Tuning a minibinder against a transglutaminase-like protein

The starting design is a 90-residue minibinder that rests its first two helices against a largely helical face of a transglutaminase-like domain-containing protein.

Target sequence: MKFSVSGALSYEVRSAATFILNIHALRTPAQAVLEETFSVDPYCKSEELSSYGENRYVRFEVTKPAYLNINYHAVIDTSFKQTAGDLLTDIPVIQLDTKVLPYFFPSRYCQSDKLFRFAHNKFGKITNAFEKVMALTDWIHDNVEYLSGSTTSQTSAYDTVTEQAGVCRDFAHLGIALCRALDIPARYFTGYAYQLNPPDFHACFEAFIGHDWVIFDATKLVPLNGLVKIATGRDAADAAIATIFGDVNCTFISASCQLADTSFEPFYYDSNNPYGLTYL

Starting binder sequence: MRHVIEVNLAEVDDVISFFDVLGEIMKARGLTPREQIAVRRQLRRLIDELGISDAEGRLDLIRAWIKEEGFPVEEDSSSVGRIYFYVPKN

In silico complex, binder last:
């Protein structure tokens, strides 16, 4: 399935500054970048610091005050698969690959150690791992108010579960923290999202069940098969859209995702026909 | 017509379960989502500032909040390990 994605960022740069961006679509076997353009105006020489399959960091320096405009465009071909929920089971810890192990542990925005008793009291008796992650995802959707402007870059899963307000990032962090409290590895991801209204960058999470990274979104704002992955990490600390060193004010950020194919059949989870969605 | 909210003291031993009890009372009183968020932030700040670390101290915050708001909430704490709040619909 092909999508046309774009990101536009604008800044008032008040003195010399260094930018590290993570807005480029991830390159994986399941996600091919067919076309891609990136520009910084006024011109700054940029460099990409990453290998295939890694988060794509693009770095540049602005040496004097400027009004900076950044534009990214790409055409992305994504591939997904569905797996029956009864096959998406817990994985014994002894069988887990070393690359999965970091996604068990508490992190800056996902204090799973603080949520242990709550998670087990609410969800601990559910035996199937896919059903368990579906249940905690539905709990977040039903109990946390999606409220633009209600949180900050400091907000964590502990804040979200107690205050019960947030945006897509906060919903993802709470989902991750609850998964980890239940001994299910989970990771954060950012992306472009088809049919997100209003258009924006989006954040979701994945849970490692049935030997695969299964996609979840507690906001339920978009079809899961319309997601184009930008970055993954333990939480938002690993996947910041922009990290800036200097006296800089952000004046504009936007993202969009459009269908670049003839048709699209949206995928949402259905408790009556339980299939999990993964990148192929 | 009134809502009955059962509190199992063993289940509210952690801060998050305390906020679930608070949420049930606020819903029964008909507070809007925005009003509920404000109350949650206020009580969380008090827990942190006063160093409240146990279930009984947190329940005392709910009792004080009910009294300050003037809600006609009745409490039955005669059962061992359980407290009942009777909240009239508003």
């Amino acid at each position: 399935m092909k999508f046309s994605v774009s990101g536009a960022l604008s800044y008032e740069v008040r003195s010399a500054a260094t930018f590290i961006l993570n807005i480029h679509a991830l390159r994986t076997p399941a996600q091919a970048v067919l076309e891609e353009t990136f520009s910084v105006d006024p011109y700054c020489k940029s460099e990409e610091l990453s290998s295939y399959g890694e988060n794509r960091y693009v770095r540049f320096e602005v040496t004097k005050p400027a009004y900076l405009n950044i534009n990214y465009h790409a055409v992305i071909d994504t591939s997904f698969k569905q797996t029956a929920g009864d096959l998406l089971t817990d994985i014994p810890v002894i069988q887990l690959d070393t690359k999965v192990l970091p996604y068990f542990f508490p992190s800056r925005y996902c204090q799973s150690d603080k949520l242990f008793r709550f998670a087990h009291n609410k969800f601990g008796k559910i035996t199937n791992a896919f059903e368990k992650v579906m249940a905690l995802t539905d709990w977040i959707h039903d109990n946390v108010e999606y409220l633009s402007g209600s949180t900050t870059s400091q907000t964590s899963a502990y804040d979200t579960v107690t205050e019960q307000a947030g945006v897509c990032r906060d919903f993802a962090h709470l989902g991750i923290a609850l998964c980890r409290a239940l001994d299910i590895p989970a990771r954060y991801f950012t992306g472009y999202a088809y049919q997100l209204n209003p258009p924006d960058f989006h954040a979701c999470f994945e849970a490692f069940i049935g030997h695969d990274w299964v996609i979840f979104d507690a906001t339920k704002l978009v079809p899961l098969n319309g997601l184009v992955k930008i970055a993954t990490g333990r939480d938002a600390a690993d996947a910041a859209i922009a990290t800036i060193f200097g006296d800089v004010n952000c004046t504009f950020i936007s993202a969009s995702c459009q269908l670049a194919d003839t048709s699209f059949e949206p995928f949402y989870y259905d408790s009556n026909n339980p299939y999990g969605l993964t990148y192929l | 017509m009134r809502h009955v909210i059962e509190v199992n003291l063993a289940e509210v031993d952690d801060v998050i379960s305390f906020f679930d009890v608070l949420g049930e009372i606020m819903k029964a009183r008909g507070l809007t989502p925005r009003e509920q968020i404000a109350v949650r932030r206020q009580l969380r700040r008090l827990i942190d500032e006063l160093g409240i670390s146990d279930a009984e101290g947190r329940l005392d915050l709910i009792r004080a909040w009910i009294k300050e708001e003037g809600f006609p909430v009745e409490e039955d704490s005669s059962s061992v390990g359980r407290i009942y709040f009777y909240v009239p619909k508003n």

On binder helix 1, I16 sits in a hydrophobic patch made by target L115, F118 and V161. Helix 2 presents R40, R41 and R44 to a polar, acidic stretch around target D159, T162 and E163. All structures here are modeled, so read every change in binding as a prediction, not a measurement. Each step makes swaps in the parent, the best binder so far.

1. What happens with D13→S + R41→G? Result: Predicted binding is weaker, and the parent stays. In the loop before helix 1, S13 gains a hydrogen bond to target R117. Glycine, however, gives up R41's salt bridge to target E163 and its hydrogen bond to the target S150 backbone, and may also loosen helix 2.

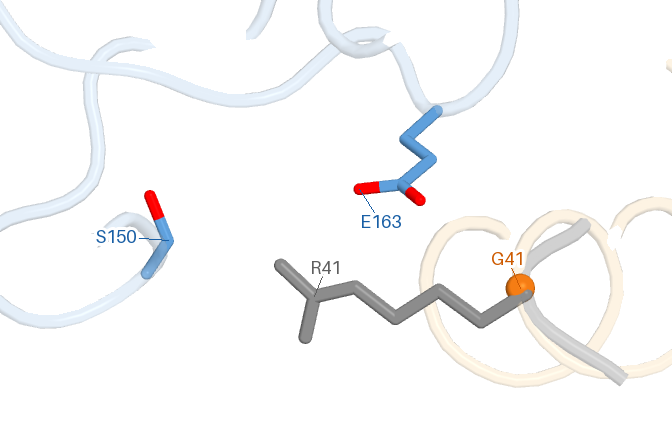
R41→G beside target S150 and E163, with the old side chain gray, the new residue orange and the target's residues blue. In every panel, a dashed line is a polar contact in that particular model; some don't hold up in repeat predictions, and the text doesn't count them.

2. How does V15→E + Q36→R fare? Result: Predicted affinity rises, making this the parent. On helix 1, valine only grazes target Y158, whereas the longer, polar glutamate hydrogen-bonds to it. R36 on helix 2 finds no lasting partner, while the binder's A10 gains a backbone hydrogen bond with target R117. Either swap could contribute.

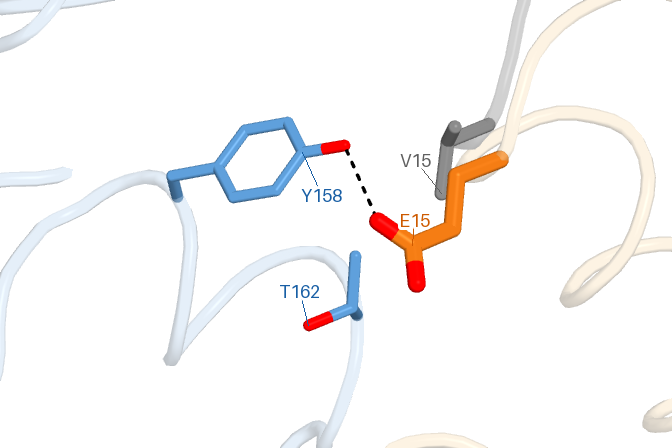
V15→E with target Y158 and T162.

3. What does D13→H + I16→N do? Result: Predicted binding is much weaker, and the pair is dropped. In the parent, D13 forms a salt bridge with target R117, and I16 nestles among target L115, F118, Y158 and V161. The variant cannot be placed reliably, but losing the charge and putting an amide in an oily patch are plausible costs.

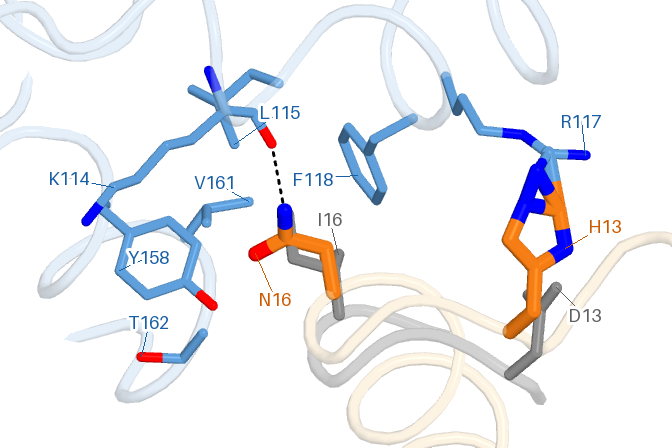
I16→N + D13→H near target L115, R117, F118, Y158 and V161.

4. What about I37→L + R40→F, both on helix 2? Result: The pair is predicted to stabilize the complex and is carried forward. L37 keeps the contact with target A165. F40 loses arginine's hydrogen bonds but still lies against target E163 and Q164, suggesting that a ring can cover this surface well. The binder's R36 now forms a salt bridge with target E145, and R34 bonds to the target S148 backbone.

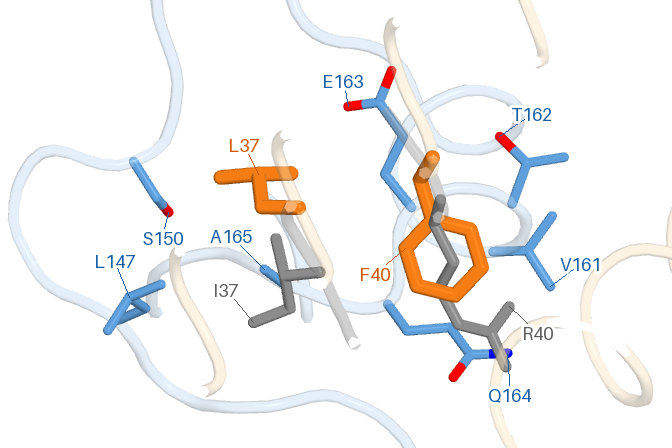
I37→L + R40→F with target E163, Q164 and A165.

5. Where does R34→S + L37→I + F40→R lead? Result: Predicted affinity falls, so the parent stands. I37 and R40 recover their earlier contacts, but R36 loses its bridge to target E145. Short S34 also lets go of target L147 and S148, so the reversals cannot be blamed alone.

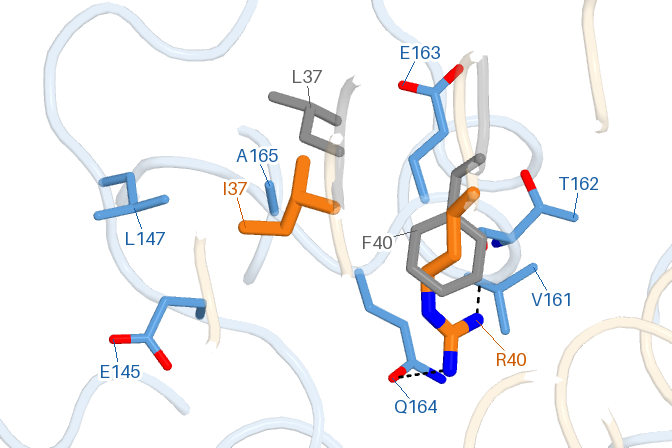
L37→I + F40→R near target E145, T162, Q164 and A165.

6. What follows from D13→L + F40→E? Result: The pair is predicted to be very harmful and is discarded. No dependable binding arrangement emerges. Leucine cannot keep the salt bridge to target R117, and E40 would put a negative charge beside target E163, probably causing repulsion.

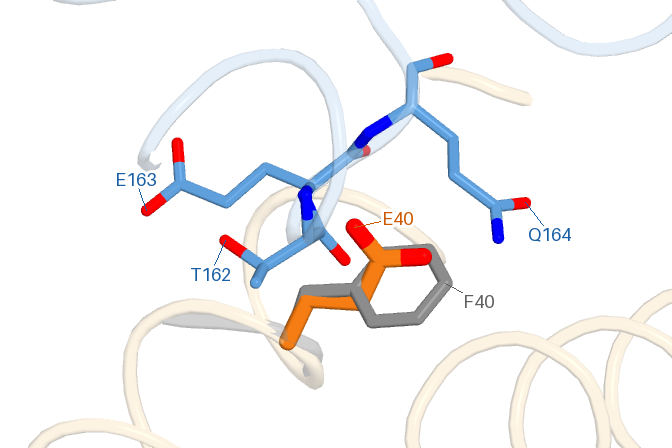
F40→E laid onto the parent's pose, beside target T162, E163 and Q164.

7. How does L37→N + R41→Y compare? Result: Predicted affinity falls sharply, leaving the parent in place. The variant's position on the target is uncertain. Polar asparagine may suit the methyl group of target A165 poorly, and tyrosine cannot replace arginine's charge at target E163.

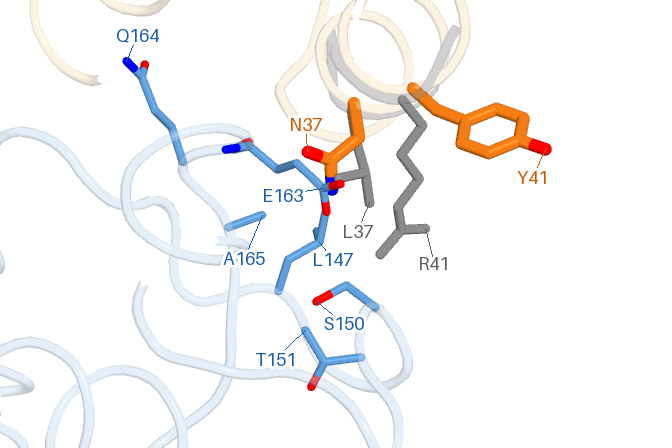
L37→N + R41→Y overlaid on the parent's pose, with target S150, E163 and A165.

8. What comes of E15→D + R34→K? Result: Predicted binding is weaker, and neither swap is kept. D15 still hydrogen-bonds to target Y158, but K34 only brushes target L147 and loses the bond to the target S148 backbone. Both charges are preserved, so reach and shape seem to matter too.

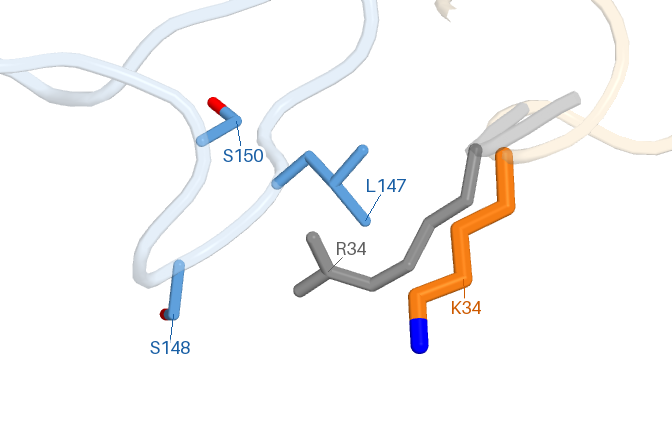
R34→K beside target L147, S148 and S150.

9. What is the effect of I16→W + R34→M? Result: The pair is predicted to destabilize the complex greatly and is set aside. W16 touches target F118 and V161 but loses target L115 and Y158, perhaps because it is too bulky to settle in. M34 keeps target L147, but its side chain cannot donate a hydrogen bond to target S148.

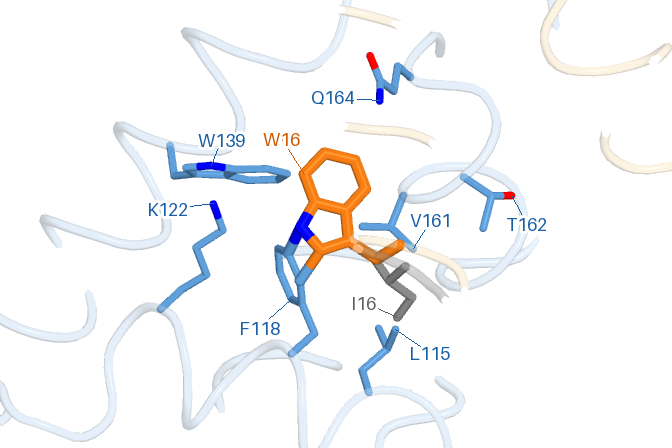
I16→W among target L115, F118, W139 and V161.

10. What does D14→Y + G23→D + R36→E bring? Result: Predicted binding is far weaker, and the parent remains. Before the swaps, loop residue D14 leans on target R117, G23 on helix 1 skims target Q164, and R36 pairs with target E145. Reversing that last charge could cause repulsion, though there is no trustworthy model of the complex to check.

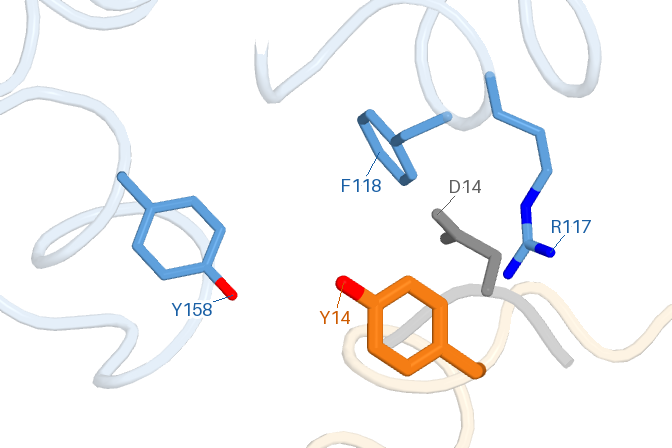
D14→Y near target R117, F118 and Y158.

11. How about I16→A + R36→K + R41→Q? Result: Predicted affinity is about unchanged, and the parent is retained. A16 touches only target F118, K36 preserves the bridge to target E145, and Q41 meets target E163 without a salt bridge. New contacts, including binder E11 with target N121 and binder D20 with target F118, may offset the losses.

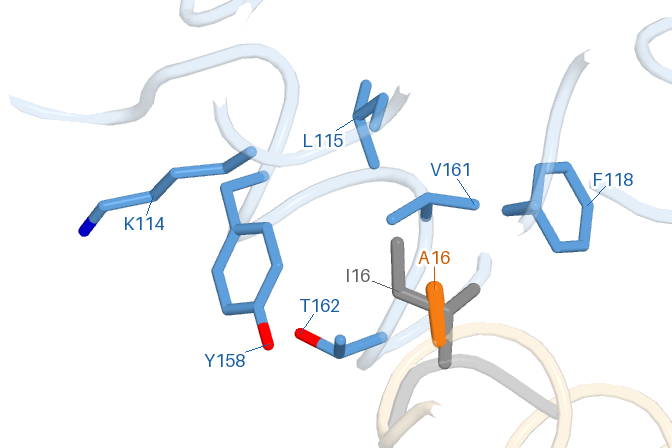
I16→A with target L115, F118, Y158 and V161.

12. What happens with A10→P + R44→P? Result: Predicted affinity falls steeply, and both swaps are dropped. Loop position 10 stays at the fringe of target R117. P44 loses everything R44 supplies, including salt bridges to target D159 and E163 and a hydrogen bond to target T162. Proline may distort helix 2 as well.

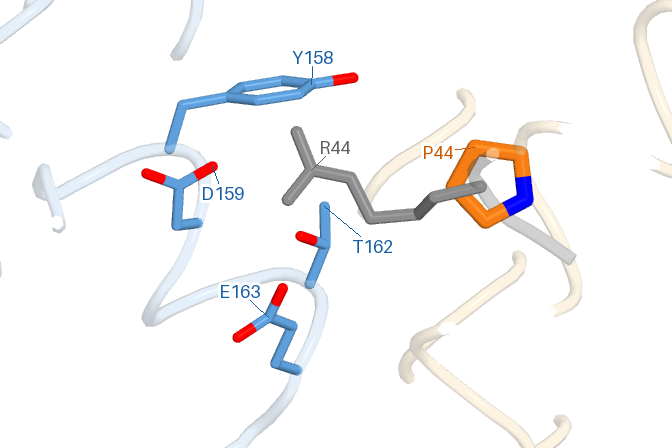
R44→P beside target Y158, D159, T162 and E163.

13. What does R29→L + T32→K do? Result: The pair is predicted to be helpful and joins the parent. Position 29 on helix 1 and position 32 in the following loop make no sustained contact with the target before or after, so contacts do not explain the gain.

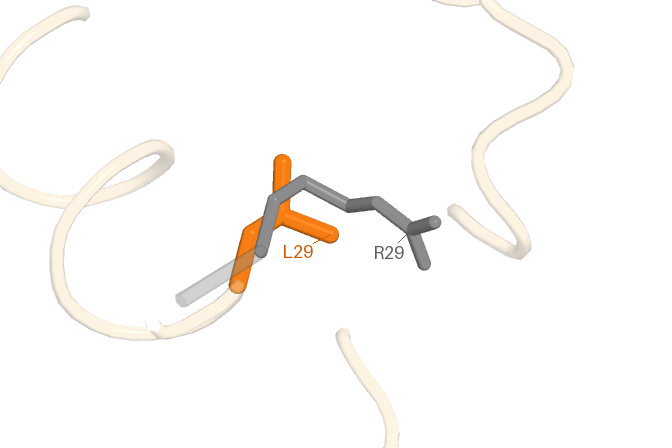
R29→L, with no target residue close enough to draw.

14. How does R58→F + S79→N + R82→Y fare? Result: Predicted binding is stronger, and all three are carried forward. They lie on helix 3, a loop and strand 3, and neither the old nor the new residues engage the target steadily. Backbone hydrogen bonds appear between binder E11 and target N121 and between binder F19 and target Q164, suggesting an indirect effect.

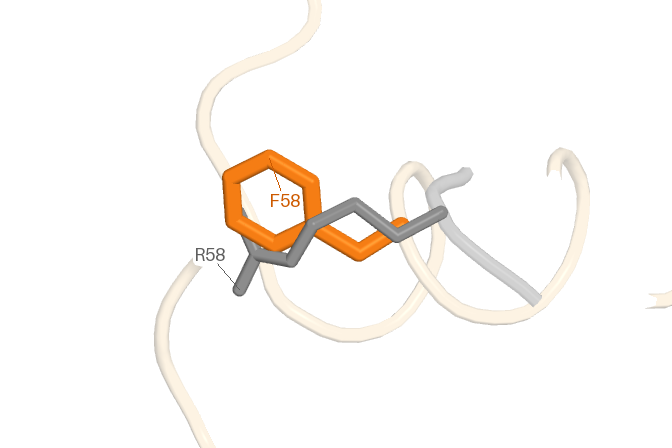
R58→F, with no target residue near enough to show.

15. What comes of E11→R + D13→W? Result: These loop swaps are predicted to be harmless but offer no clear gain, so the parent stays. R11 maintains a hydrogen bond to target N121. W13 trades a salt bridge for contact with target R117 and N121, apparently an even exchange.

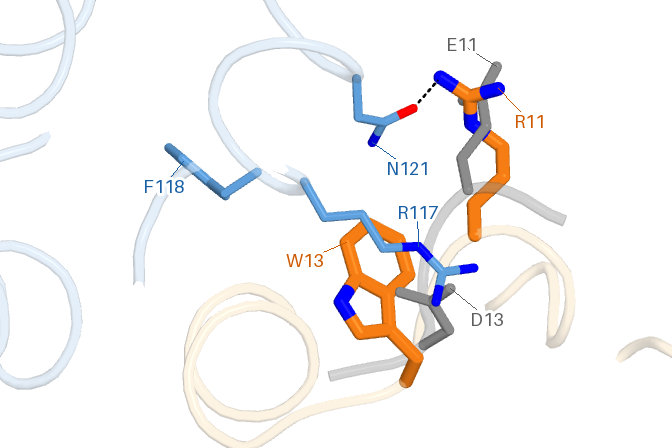
E11→R + D13→W near target R117, F118 and N121.

16. What about P33→F + R36→H? Result: The pair is predicted to destabilize the complex and is not kept. On helix 2, P33 rests against target E145 and L147, whereas F33 meets target Q164 instead. Shorter, mostly neutral H36 loses the bridge to target E145, and R34's bond to target S148 also goes, hinting that this end of the helix is disturbed.

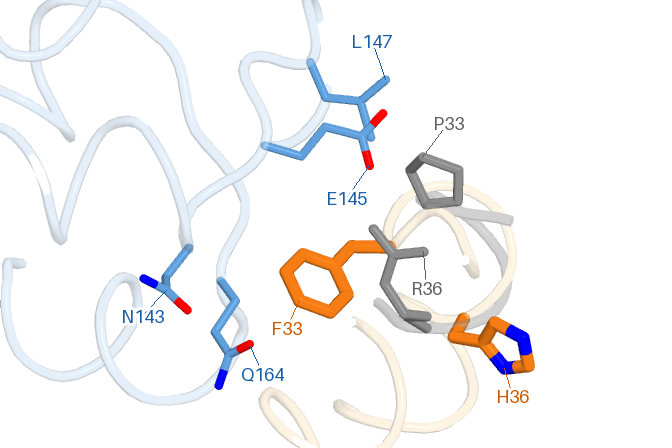
P33→F + R36→H with target N143, E145, L147 and Q164.

17. Where does I16→R + R44→M lead? Result: Predicted binding is much weaker, and the parent holds. The variant has no reliable placement. Arginine would bring charge into the hydrophobic patch, while methionine would remove the charge facing target D159 and E163, and either could be costly.

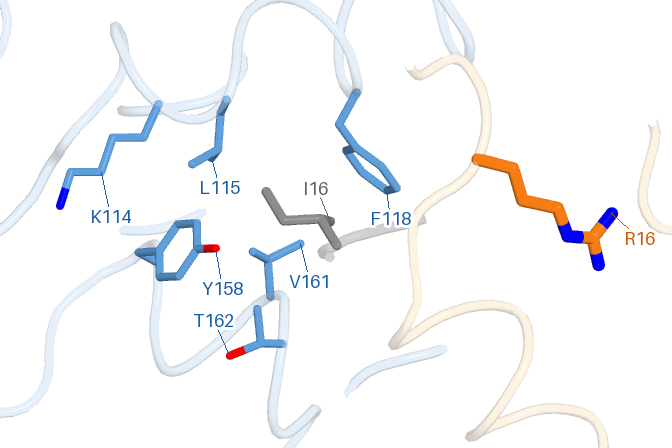
I16→R laid onto the parent's pose, among target L115, F118, Y158 and V161.

The best design comes from step 14, and its predicted binding is far stronger than that of the start. It carries V15→E + R29→L + T32→K + Q36→R + I37→L + R40→F + R58→F + S79→N + R82→Y.

Final binder sequence: MRHVIEVNLAEVDDEISFFDVLGEIMKALGLKPRERLAVFRQLRRLIDELGISDAEGFLDLIRAWIKEEGFPVEEDSSNVGYIYFYVPKN

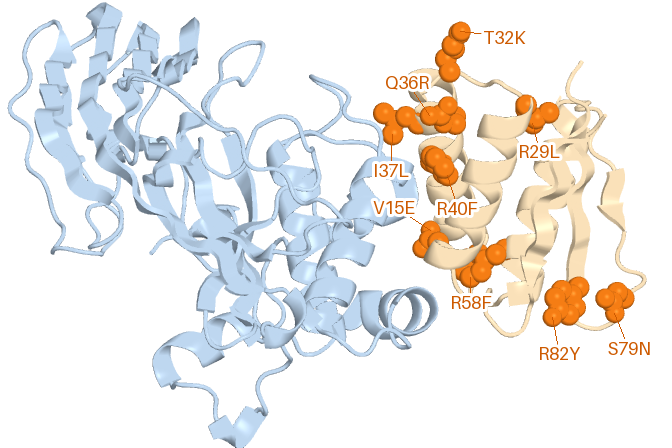
The whole final complex, with the target pale blue, the binder pale orange and side chains that differ from the start as orange spheres.

On binder helix 1, the predictions favor a hydrogen-bond acceptor at 15 for target Y158 and a modest hydrophobic residue at 16 for the patch around target F118. On helix 2, they favor P33, arginine at 34 for the target S148 backbone, and nonpolar L37 and F40 over target E163 to A165. They also favor positive charges at 36 for target E145, at 41 for target E163, and at 44 for target D159 and E163, although glutamine at 41 is tolerated in one combination.

Because the swaps come in groups, the cautions are inferences. The predictions argue against polar, charged or very bulky residues at 16, acids at 36 or 40, a polar residue at 37, and glycine or proline in place of the arginines at 41 and 44.